# Interface mutations in a nanobody designed against a DUF1652 protein

The nanobody covered a largely hydrophobic surface of helices, loops and a little strand on its target, a DUF1652 domain-containing protein from Pseudomonadaceae. All structures and outcomes described here were computed and remain untested by experiment.

Target sequence: MNPPSCHDVAELLHRSYPLFDFTCDRQEDGRYLISLQSRYTSTPRTNVIGIHGNELRTDRQVRDLGMELICGLM

Starting binder sequence: QVQLVESGGGLVQAGGSLRLSCAASGFTLDSDIIAWYRQAPGKEREWVAAIFVFIDATKYADSVKGRFTISRDNAKNTVYLQMNSLKPEDTAVYYCYVLSRGKYWGQGTQVTVSA

Predicted structure:
């Protein structure tokens, strides 16, 4: 199974949550770093490390993760 | 300008139900995130439930899953929190919150659940 594309993950998160800016990077151990920041409000950028590719296989999984990350910031 | 007015709080016995309302103005429904928070005496404000309007999705804190339901009525520009099977632990001031181009909070409404 191909590893999830960071470009595709970040693009889906941007399309799903237009109030936030997301980045996605694959780390040397094969896990993912996702960062996010509100576009329009003064909040610190948050980095979330150690995300397994198994949590990023489908659009639903990526969107669910995005909601979880945003709710953690709120 | 966004304005948020909560209502529907009160005193209720454990096992009972309440429906909170939040009347909103000045926000766009296309990309807003609308949420309920609560704060019990001596505790930090905590997230309870959210609507992600753009993707029409909801999410709940584990402590309220299956008991609380967040919903909205676009025609009335109002968000609701239906609270069922209430427990004394749910006692708190409940706040409506909108994340848009700014962060907007309502004044809060008290919910008290007696044993």
């Amino acid at each position: 199974m191909n590893p999830p594309s960071c470009h595709d993950v970040a693009e889906l998160l941007h399309r799903s949550y237009p109030l936030f800016d997301f980045t996605c990077d694959r780390q040397e151990d094969g896990r993912y770093l996702i960062s996010l920041q509100s576009r329009y409000t003064s909040t610190p950028r948050t980095n979330v490390i150690g995300i397994h590719g198994n949590e990023l296989r489908t659009d639903r999984q990526v969107r669910d993760l995005g909601m979880e990350l945003i709710c953690g910031l709120m | 300008q966004v304005q948020l007015v909560e209502s529907g709080g009160g005193l209720v016995q454990a096992g009972g139900s309440l429906r909170l309302s939040c009347a909103a103005s000045g926000f766009t429904l296309d990309s807003d995130i609308i949420a309920w928070y609560r704060q019990a005496p001596g505790k930090e404000r905590e997230w309870v439930a959210a609507i992600f309007v753009f993707i029409d999705a909801t999410k709940y804190a584990d402590s309220v899953k299956g008991r609380f339901t967040i919903s909205r009525d676009n025609a009335k520009n109002t968000v609701y929190l239906q609270m069922n099977s209430l427990k004394p632990e749910d006692t708190a001031v409940y706040y409506c919150y909108v994340l848009s181009r700014g962060k907007y909070w309502g004044q809060g409404t008290q919910v008290t659940v007696s044993a």

Residues were numbered sequentially along each chain, without an antibody scheme. Initially, the binder's CDR2 loop and nearby framework lay against target Ser16–Pro18 and Met67–Met74. CDR1 reached target Leu19, Phe20 and Met74, and CDR3 met target Phe20, Tyr40 and Thr41. Each mutant was made from the best binder so far, termed the baseline.

## 1. Ala57Lys/Lys103Asn

Ala57Lys/Lys103Asn was predicted to be a far worse binder. Binder Ala57 had rested on target Met67, and binder Lys103 on target Thr41. The mutant could not be placed reliably, perhaps because a long, charged side chain fitted poorly beside the methionine.

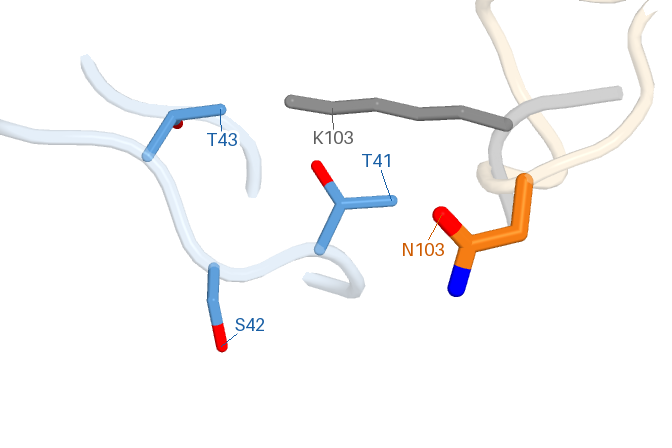
Lys103Asn, overlaid on the baseline pose near target Thr41, Ser42 and Thr43, with the old side chain gray, the new orange and the target blue. Dashes in these pictures mark polar contacts in a single prediction; some don't hold up in repeat predictions, and the text doesn't count them.

## 2. Ile55Val/Lys103Gln

Per the model, Ile55Val/Lys103Gln left recognition about the same, and it was not adopted. The shorter valine in CDR2 kept target Ser16 and Tyr17 but lost Met67, while glutamine in CDR3 still met target Thr41.

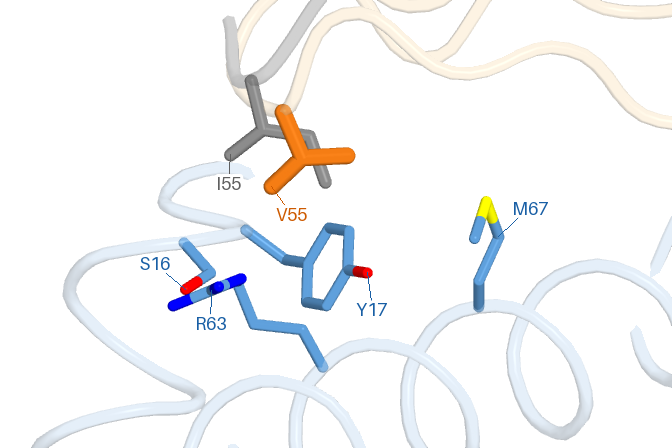
Ile55Val beside target Ser16, Tyr17, Arg63 and Met67.

## 3. Ala57Thr/Lys59Arg

With Ala57Thr/Lys59Arg, predicted binding declined. Threonine preserved the contact with target Met67. Framework Lys59 had lain along target Met67, Glu68 and Cys71, whereas arginine reached only Met67, suggesting a poorer fit to this helix.

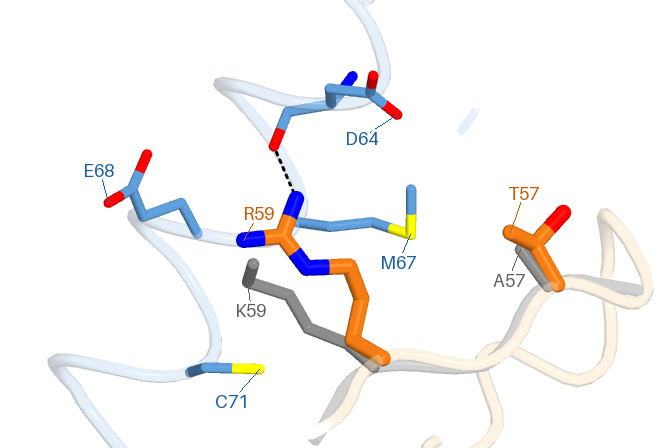
Ala57Thr/Lys59Arg with target Asp64, Met67, Glu68 and Cys71.

## 4. Asp32Thr/Phe52Tyr

Asp32Thr/Phe52Tyr was expected to bind far less well. In CDR1, Asp32 had only grazed target Leu19, but Phe52 in CDR2 had nestled among target Tyr17, Met67, Ile70 and Cys71. No dependable pose emerged; an added hydroxyl may be unwelcome in that nonpolar site.

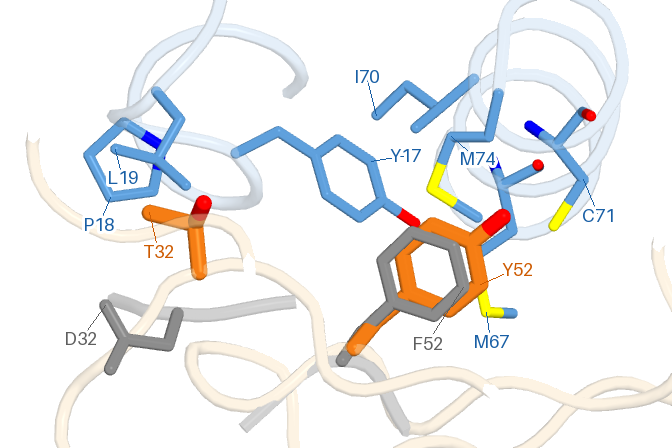
Asp32Thr/Phe52Tyr, overlaid on the baseline pose near target Tyr17, Leu19, Met67 and Ile70.

## 5. Ile55Val/Leu99Val

In the model, Ile55Val/Leu99Val impaired recognition, and the mutant's placement was uncertain. Because Ile55Val had been tolerated in mutant 2, the likelier cause was shortening CDR3 Leu99, which had leaned on target Phe20.

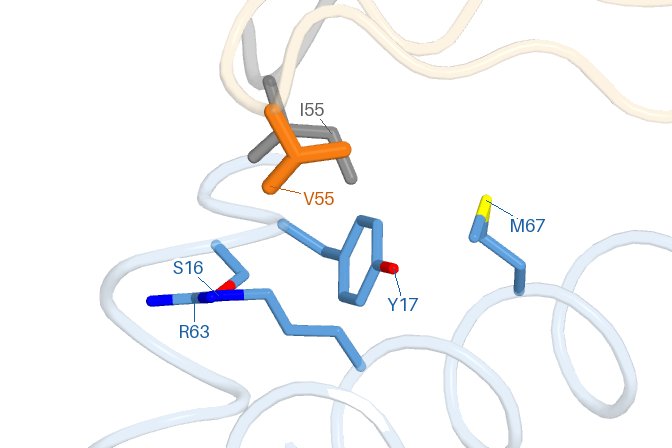
Ile55Val with target Ser16, Tyr17, Arg63 and Met67.

## 6. Ile33Thr/Phe52Leu

Introducing Ile33Thr/Phe52Leu brought a large decline in computed binding, with no trustworthy pose. CDR1 Ile33 had contacted target Leu19, Phe20 and Met74. Making it polar while removing the ring of binder Phe52 plausibly weakened neighbouring hydrophobic patches.

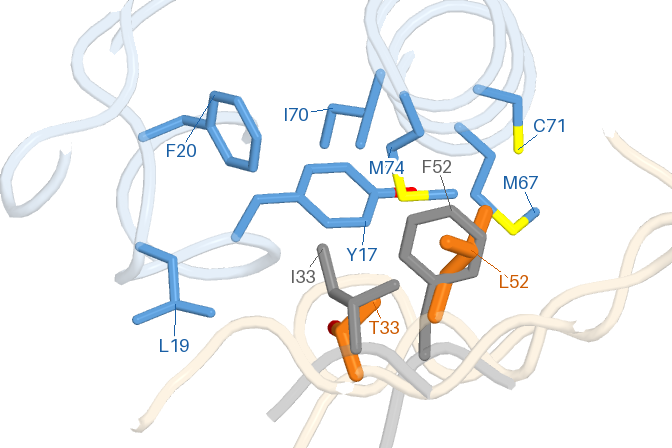
Ile33Thr/Phe52Leu, overlaid on the baseline pose near target Tyr17, Phe20, Ile70 and Met74.

## 7. Phe54Thr/Ile55Val

Phe54Thr/Ile55Val was predicted to be a better binder and became the baseline. In CDR2, threonine kept phenylalanine's contact with target Pro18 and added a hydrogen bond to the backbone of target Ser16. Valine again held target Ser16 and Tyr17 without Met67, so the new bond was the more likely source of the gain.

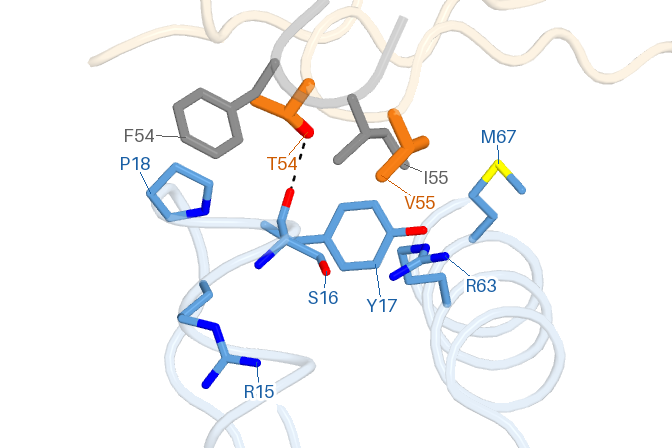
Phe54Thr/Ile55Val beside target Ser16, Tyr17, Pro18 and Met67.

## 8. Ser31Ala/Asp32Trp

According to the model, Ser31Ala/Asp32Trp severely impaired recognition. Both original CDR1 residues had merely brushed target Leu19, and the mutant had no reliable pose, so contacts did not explain the loss. Tryptophan may have disturbed the loop's shape.

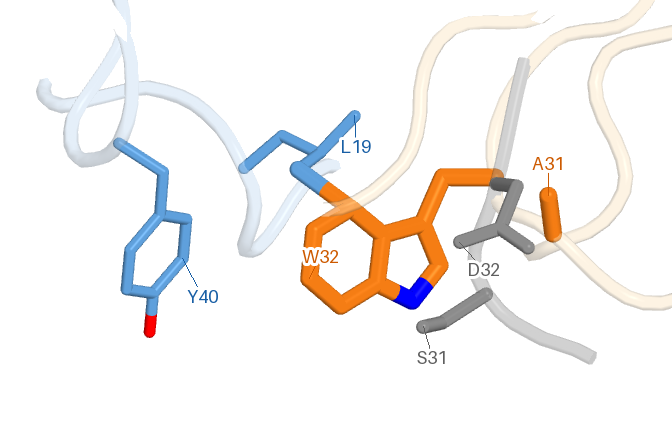
Ser31Ala/Asp32Trp near target Leu19 and Tyr40.

## 9. Ile33Leu/Arg101Phe

The binder next received Ile33Leu/Arg101Phe, and predicted binding fell. In this baseline, binder Ile33 touched target Phe20, Ile70 and Met74; leucine retained only Met74. Phenylalanine in CDR3 met target Tyr40 as arginine had, which pointed to leucine's different branching as the problem.

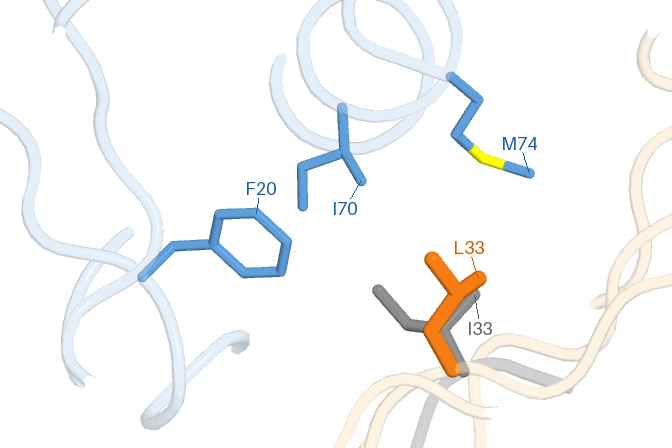
Ile33Leu with target Phe20, Ile70 and Met74.

## 10. Ser31Thr/Asp32Tyr

Ser31Thr/Asp32Tyr was modelled as a worse binder. Where both CDR1 positions had skimmed target Leu19, threonine made no lasting contact and tyrosine settled against target Pro18 and Leu19. This extra packing left the decline unexplained.

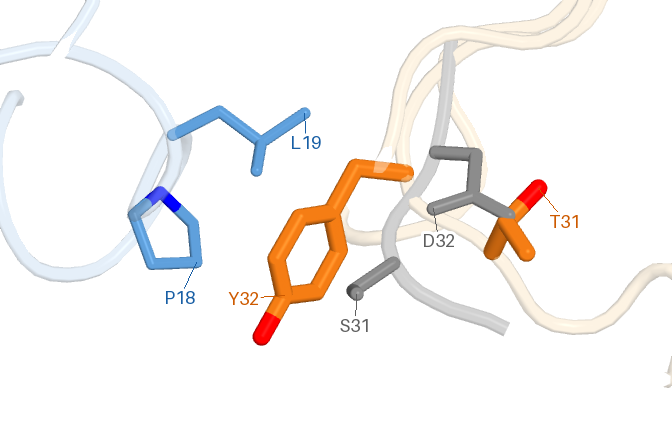
Ser31Thr/Asp32Tyr beside target Pro18 and Leu19.

## 11. Ala50Met/Arg101Glu

Per the model, Ala50Met/Arg101Glu enhanced recognition, and both mutations were carried forward. CDR2 Ala50 had scarcely reached target Met74, whereas methionine packed against target Cys71 and Met74, probably filling a hydrophobic gap. Framework Tyr37 and Trp47 gained hydrogen bonds to the target backbone at Met74 and Cys71, respectively. Glutamate stayed against target Tyr40, and its contribution could not be separated.

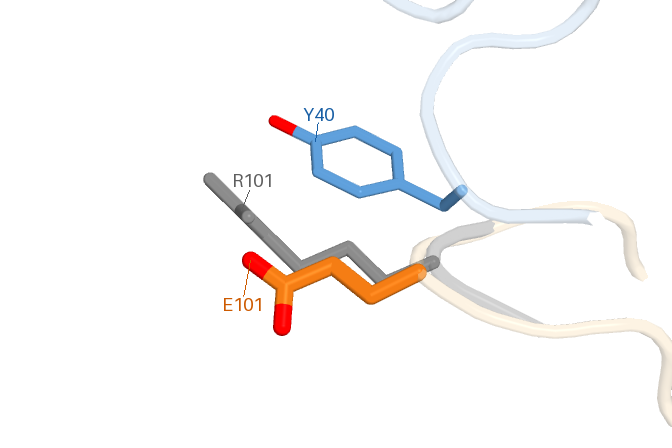
Arg101Glu beside target Tyr40.

## 12. Thr54Gly/Val55Ile

After Thr54Gly/Val55Ile, computed binding dropped sharply. Glycine gave up threonine's hydrogen bond to target Ser16 and its contact with target Pro18, and may have loosened CDR2. Isoleucine, like valine, met target Ser16 and Tyr17. The bond from binder Tyr37 to target Met74 also disappeared.

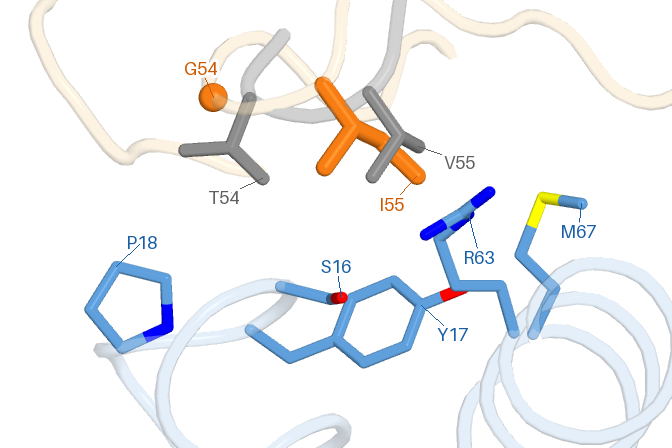
Thr54Gly/Val55Ile with target Ser16, Tyr17 and Pro18.

## 13. Glu101Lys/Gly102Gln

Glu101Lys/Gly102Gln was expected to bind better and joined the baseline. In CDR3, lysine retained the contact with target Tyr40. Glycine had grazed target Tyr40 and Thr41, and glutamine grazed only Thr41. Such similar contacts did not account for the improvement.

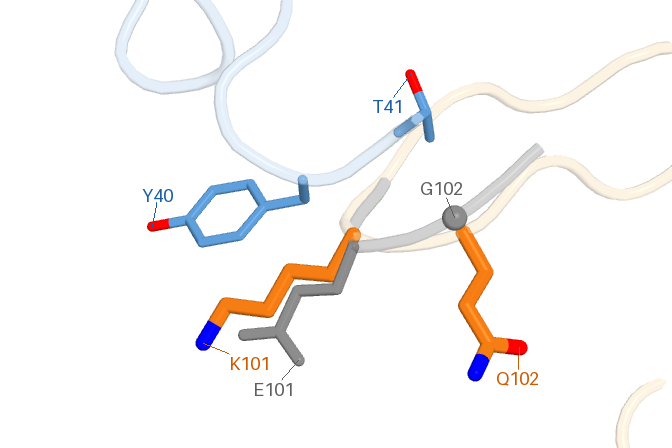
Glu101Lys/Gly102Gln near target Tyr40 and Thr41.

## 14. Asp32Gly/Phe52Arg

The model indicated that Asp32Gly/Phe52Arg greatly impaired recognition, leaving no credible pose. Arginine would bring a charge into the hydrophobic site that binder Phe52 had occupied, and glycine may have made CDR1 more flexible.

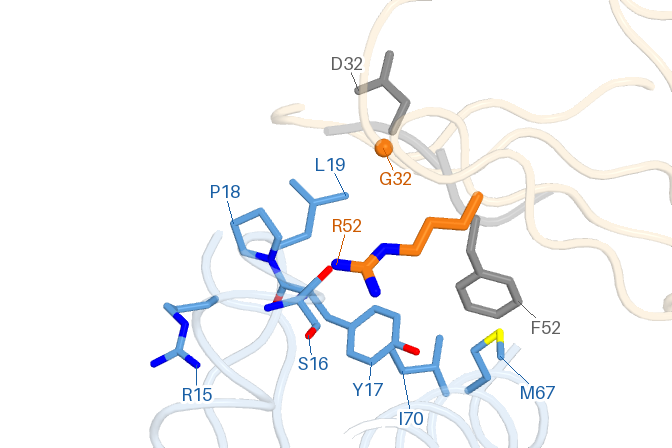
Asp32Gly/Phe52Arg, overlaid on the baseline pose near target Tyr17, Leu19, Met67 and Ile70.

## 15. Phe52Leu/Thr54Lys

With Phe52Leu/Thr54Lys, predicted binding declined steeply, and the complex was poorly defined. The pair removed both the ring facing target Tyr17 and the threonine bonded to target Ser16; either loss could have been responsible.

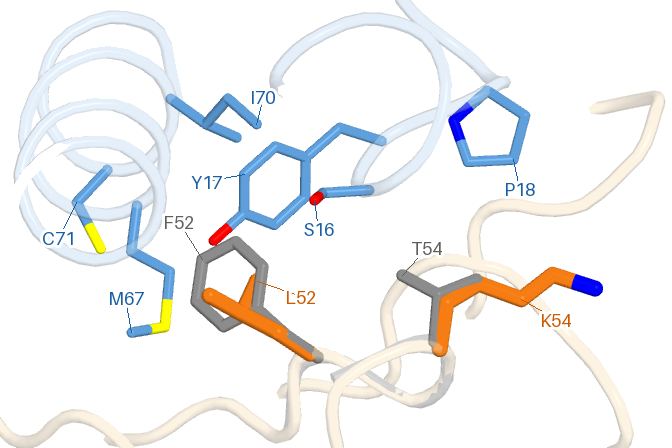
Phe52Leu/Thr54Lys, overlaid on the baseline pose near target Ser16, Tyr17, Pro18 and Met67.

## 16. Phe52Ile/Leu99Gly

Phe52Ile/Leu99Gly was computed to be a far worse binder and could not be positioned with confidence. Isoleucine probably filled the phenylalanine site poorly, while glycine removed the side chain that had covered target Phe20 and Met74.

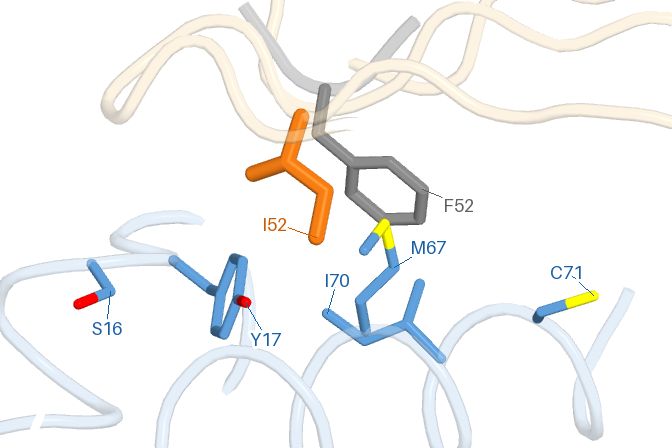
Phe52Ile with target Tyr17, Met67, Ile70 and Cys71.

## 17. Phe52Tyr/Lys59Arg

In the model, Phe52Tyr/Lys59Arg strongly impaired recognition. Tyrosine lost target Cys71 but reached target Pro18, Leu19 and Phe20, hydrogen bonding to the Leu19 backbone. Arginine kept lysine's salt bridge to target Glu68 and added another to target Asp64. However, binder Leu99 lost target Phe20, so the added contacts may have reflected a shifted, less favorable fit.

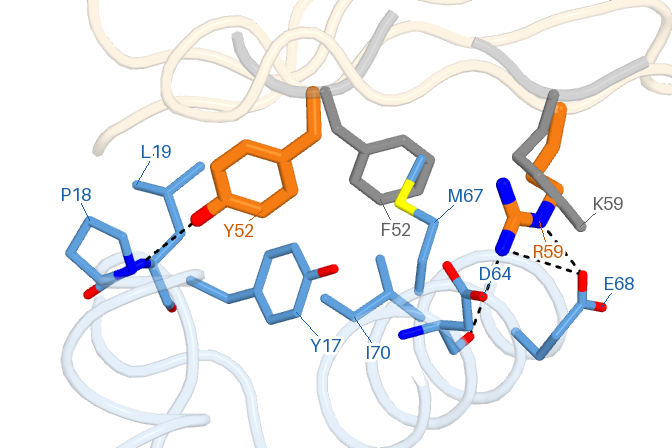
Phe52Tyr/Lys59Arg with target Tyr17, Leu19, Asp64 and Glu68.

## 18. Lys59His/Ser100Leu

Introducing Lys59His/Ser100Leu produced a large fall in predicted binding. Histidine, usually uncharged, replaced the salt bridge to target Glu68 with a hydrogen bond, and binder Thr54 lost its bond to target Ser16. Both changes may have mattered. Leucine in CDR3, like serine, hardly met target Leu19.

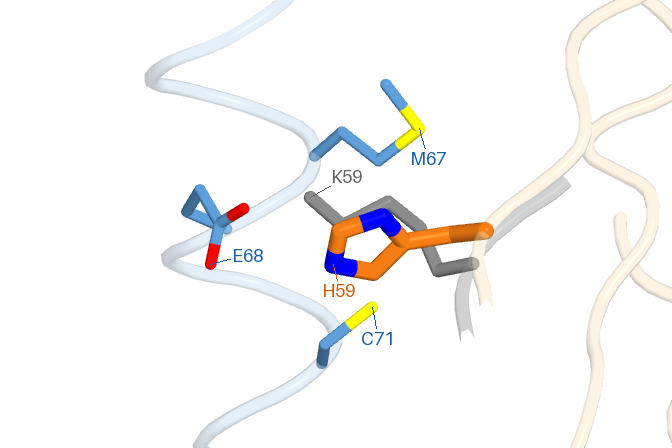
Lys59His beside target Met67, Glu68 and Cys71.

## Final design and target preferences

The best design was mutant 13, predicted to bind far better than the start. Its accumulated mutations were Ala50Met/Phe54Thr/Ile55Val/Arg101Lys/Gly102Gln.

Final binder sequence: QVQLVESGGGLVQAGGSLRLSCAASGFTLDSDIIAWYRQAPGKEREWVAMIFVTVDATKYADSVKGRFTISRDNAKNTVYLQMNSLKPEDTAVYYCYVLSKQKYWGQGTQVTVSA

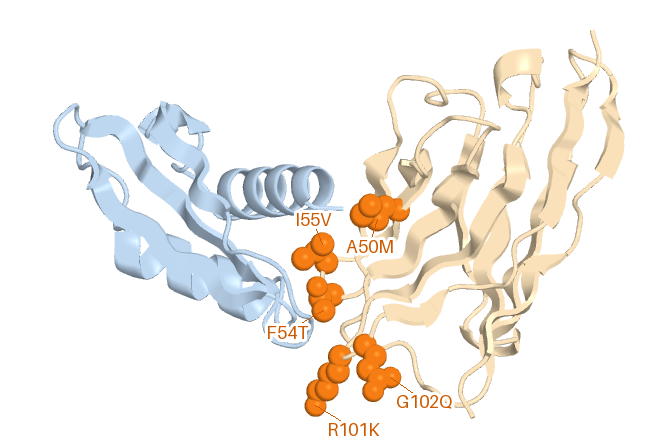
The final complex, with the target pale blue, the binder pale orange and side chains that differ from the start as orange spheres.

Because mutations came in pairs, preferences at single positions were inferred. The predictions favored a hydrophobic core around binder Phe52, seated against target Tyr17, Met67, Ile70 and Cys71; every mutant that replaced it fared far worse. Binder Ile33, Trp47, Met50, Tyr97 and Leu99 extended that core over target Phe20 and Met74, where side-chain length and shape appeared to matter.

Around the core, the predictions favored a small hydrogen-bonding residue, threonine, at binder position 54 for the target Ser16 backbone, and lysine at 59 for target Glu68. Binder position 55 accepted valine or isoleucine, 57 was best left as alanine, and 101 met target Tyr40 whatever its charge. The predictions argued against replacing binder Phe52, Ile33 or Lys59, shortening Leu99, or altering Asp32, whose substitutions all accompanied declines despite its slight contact with the target.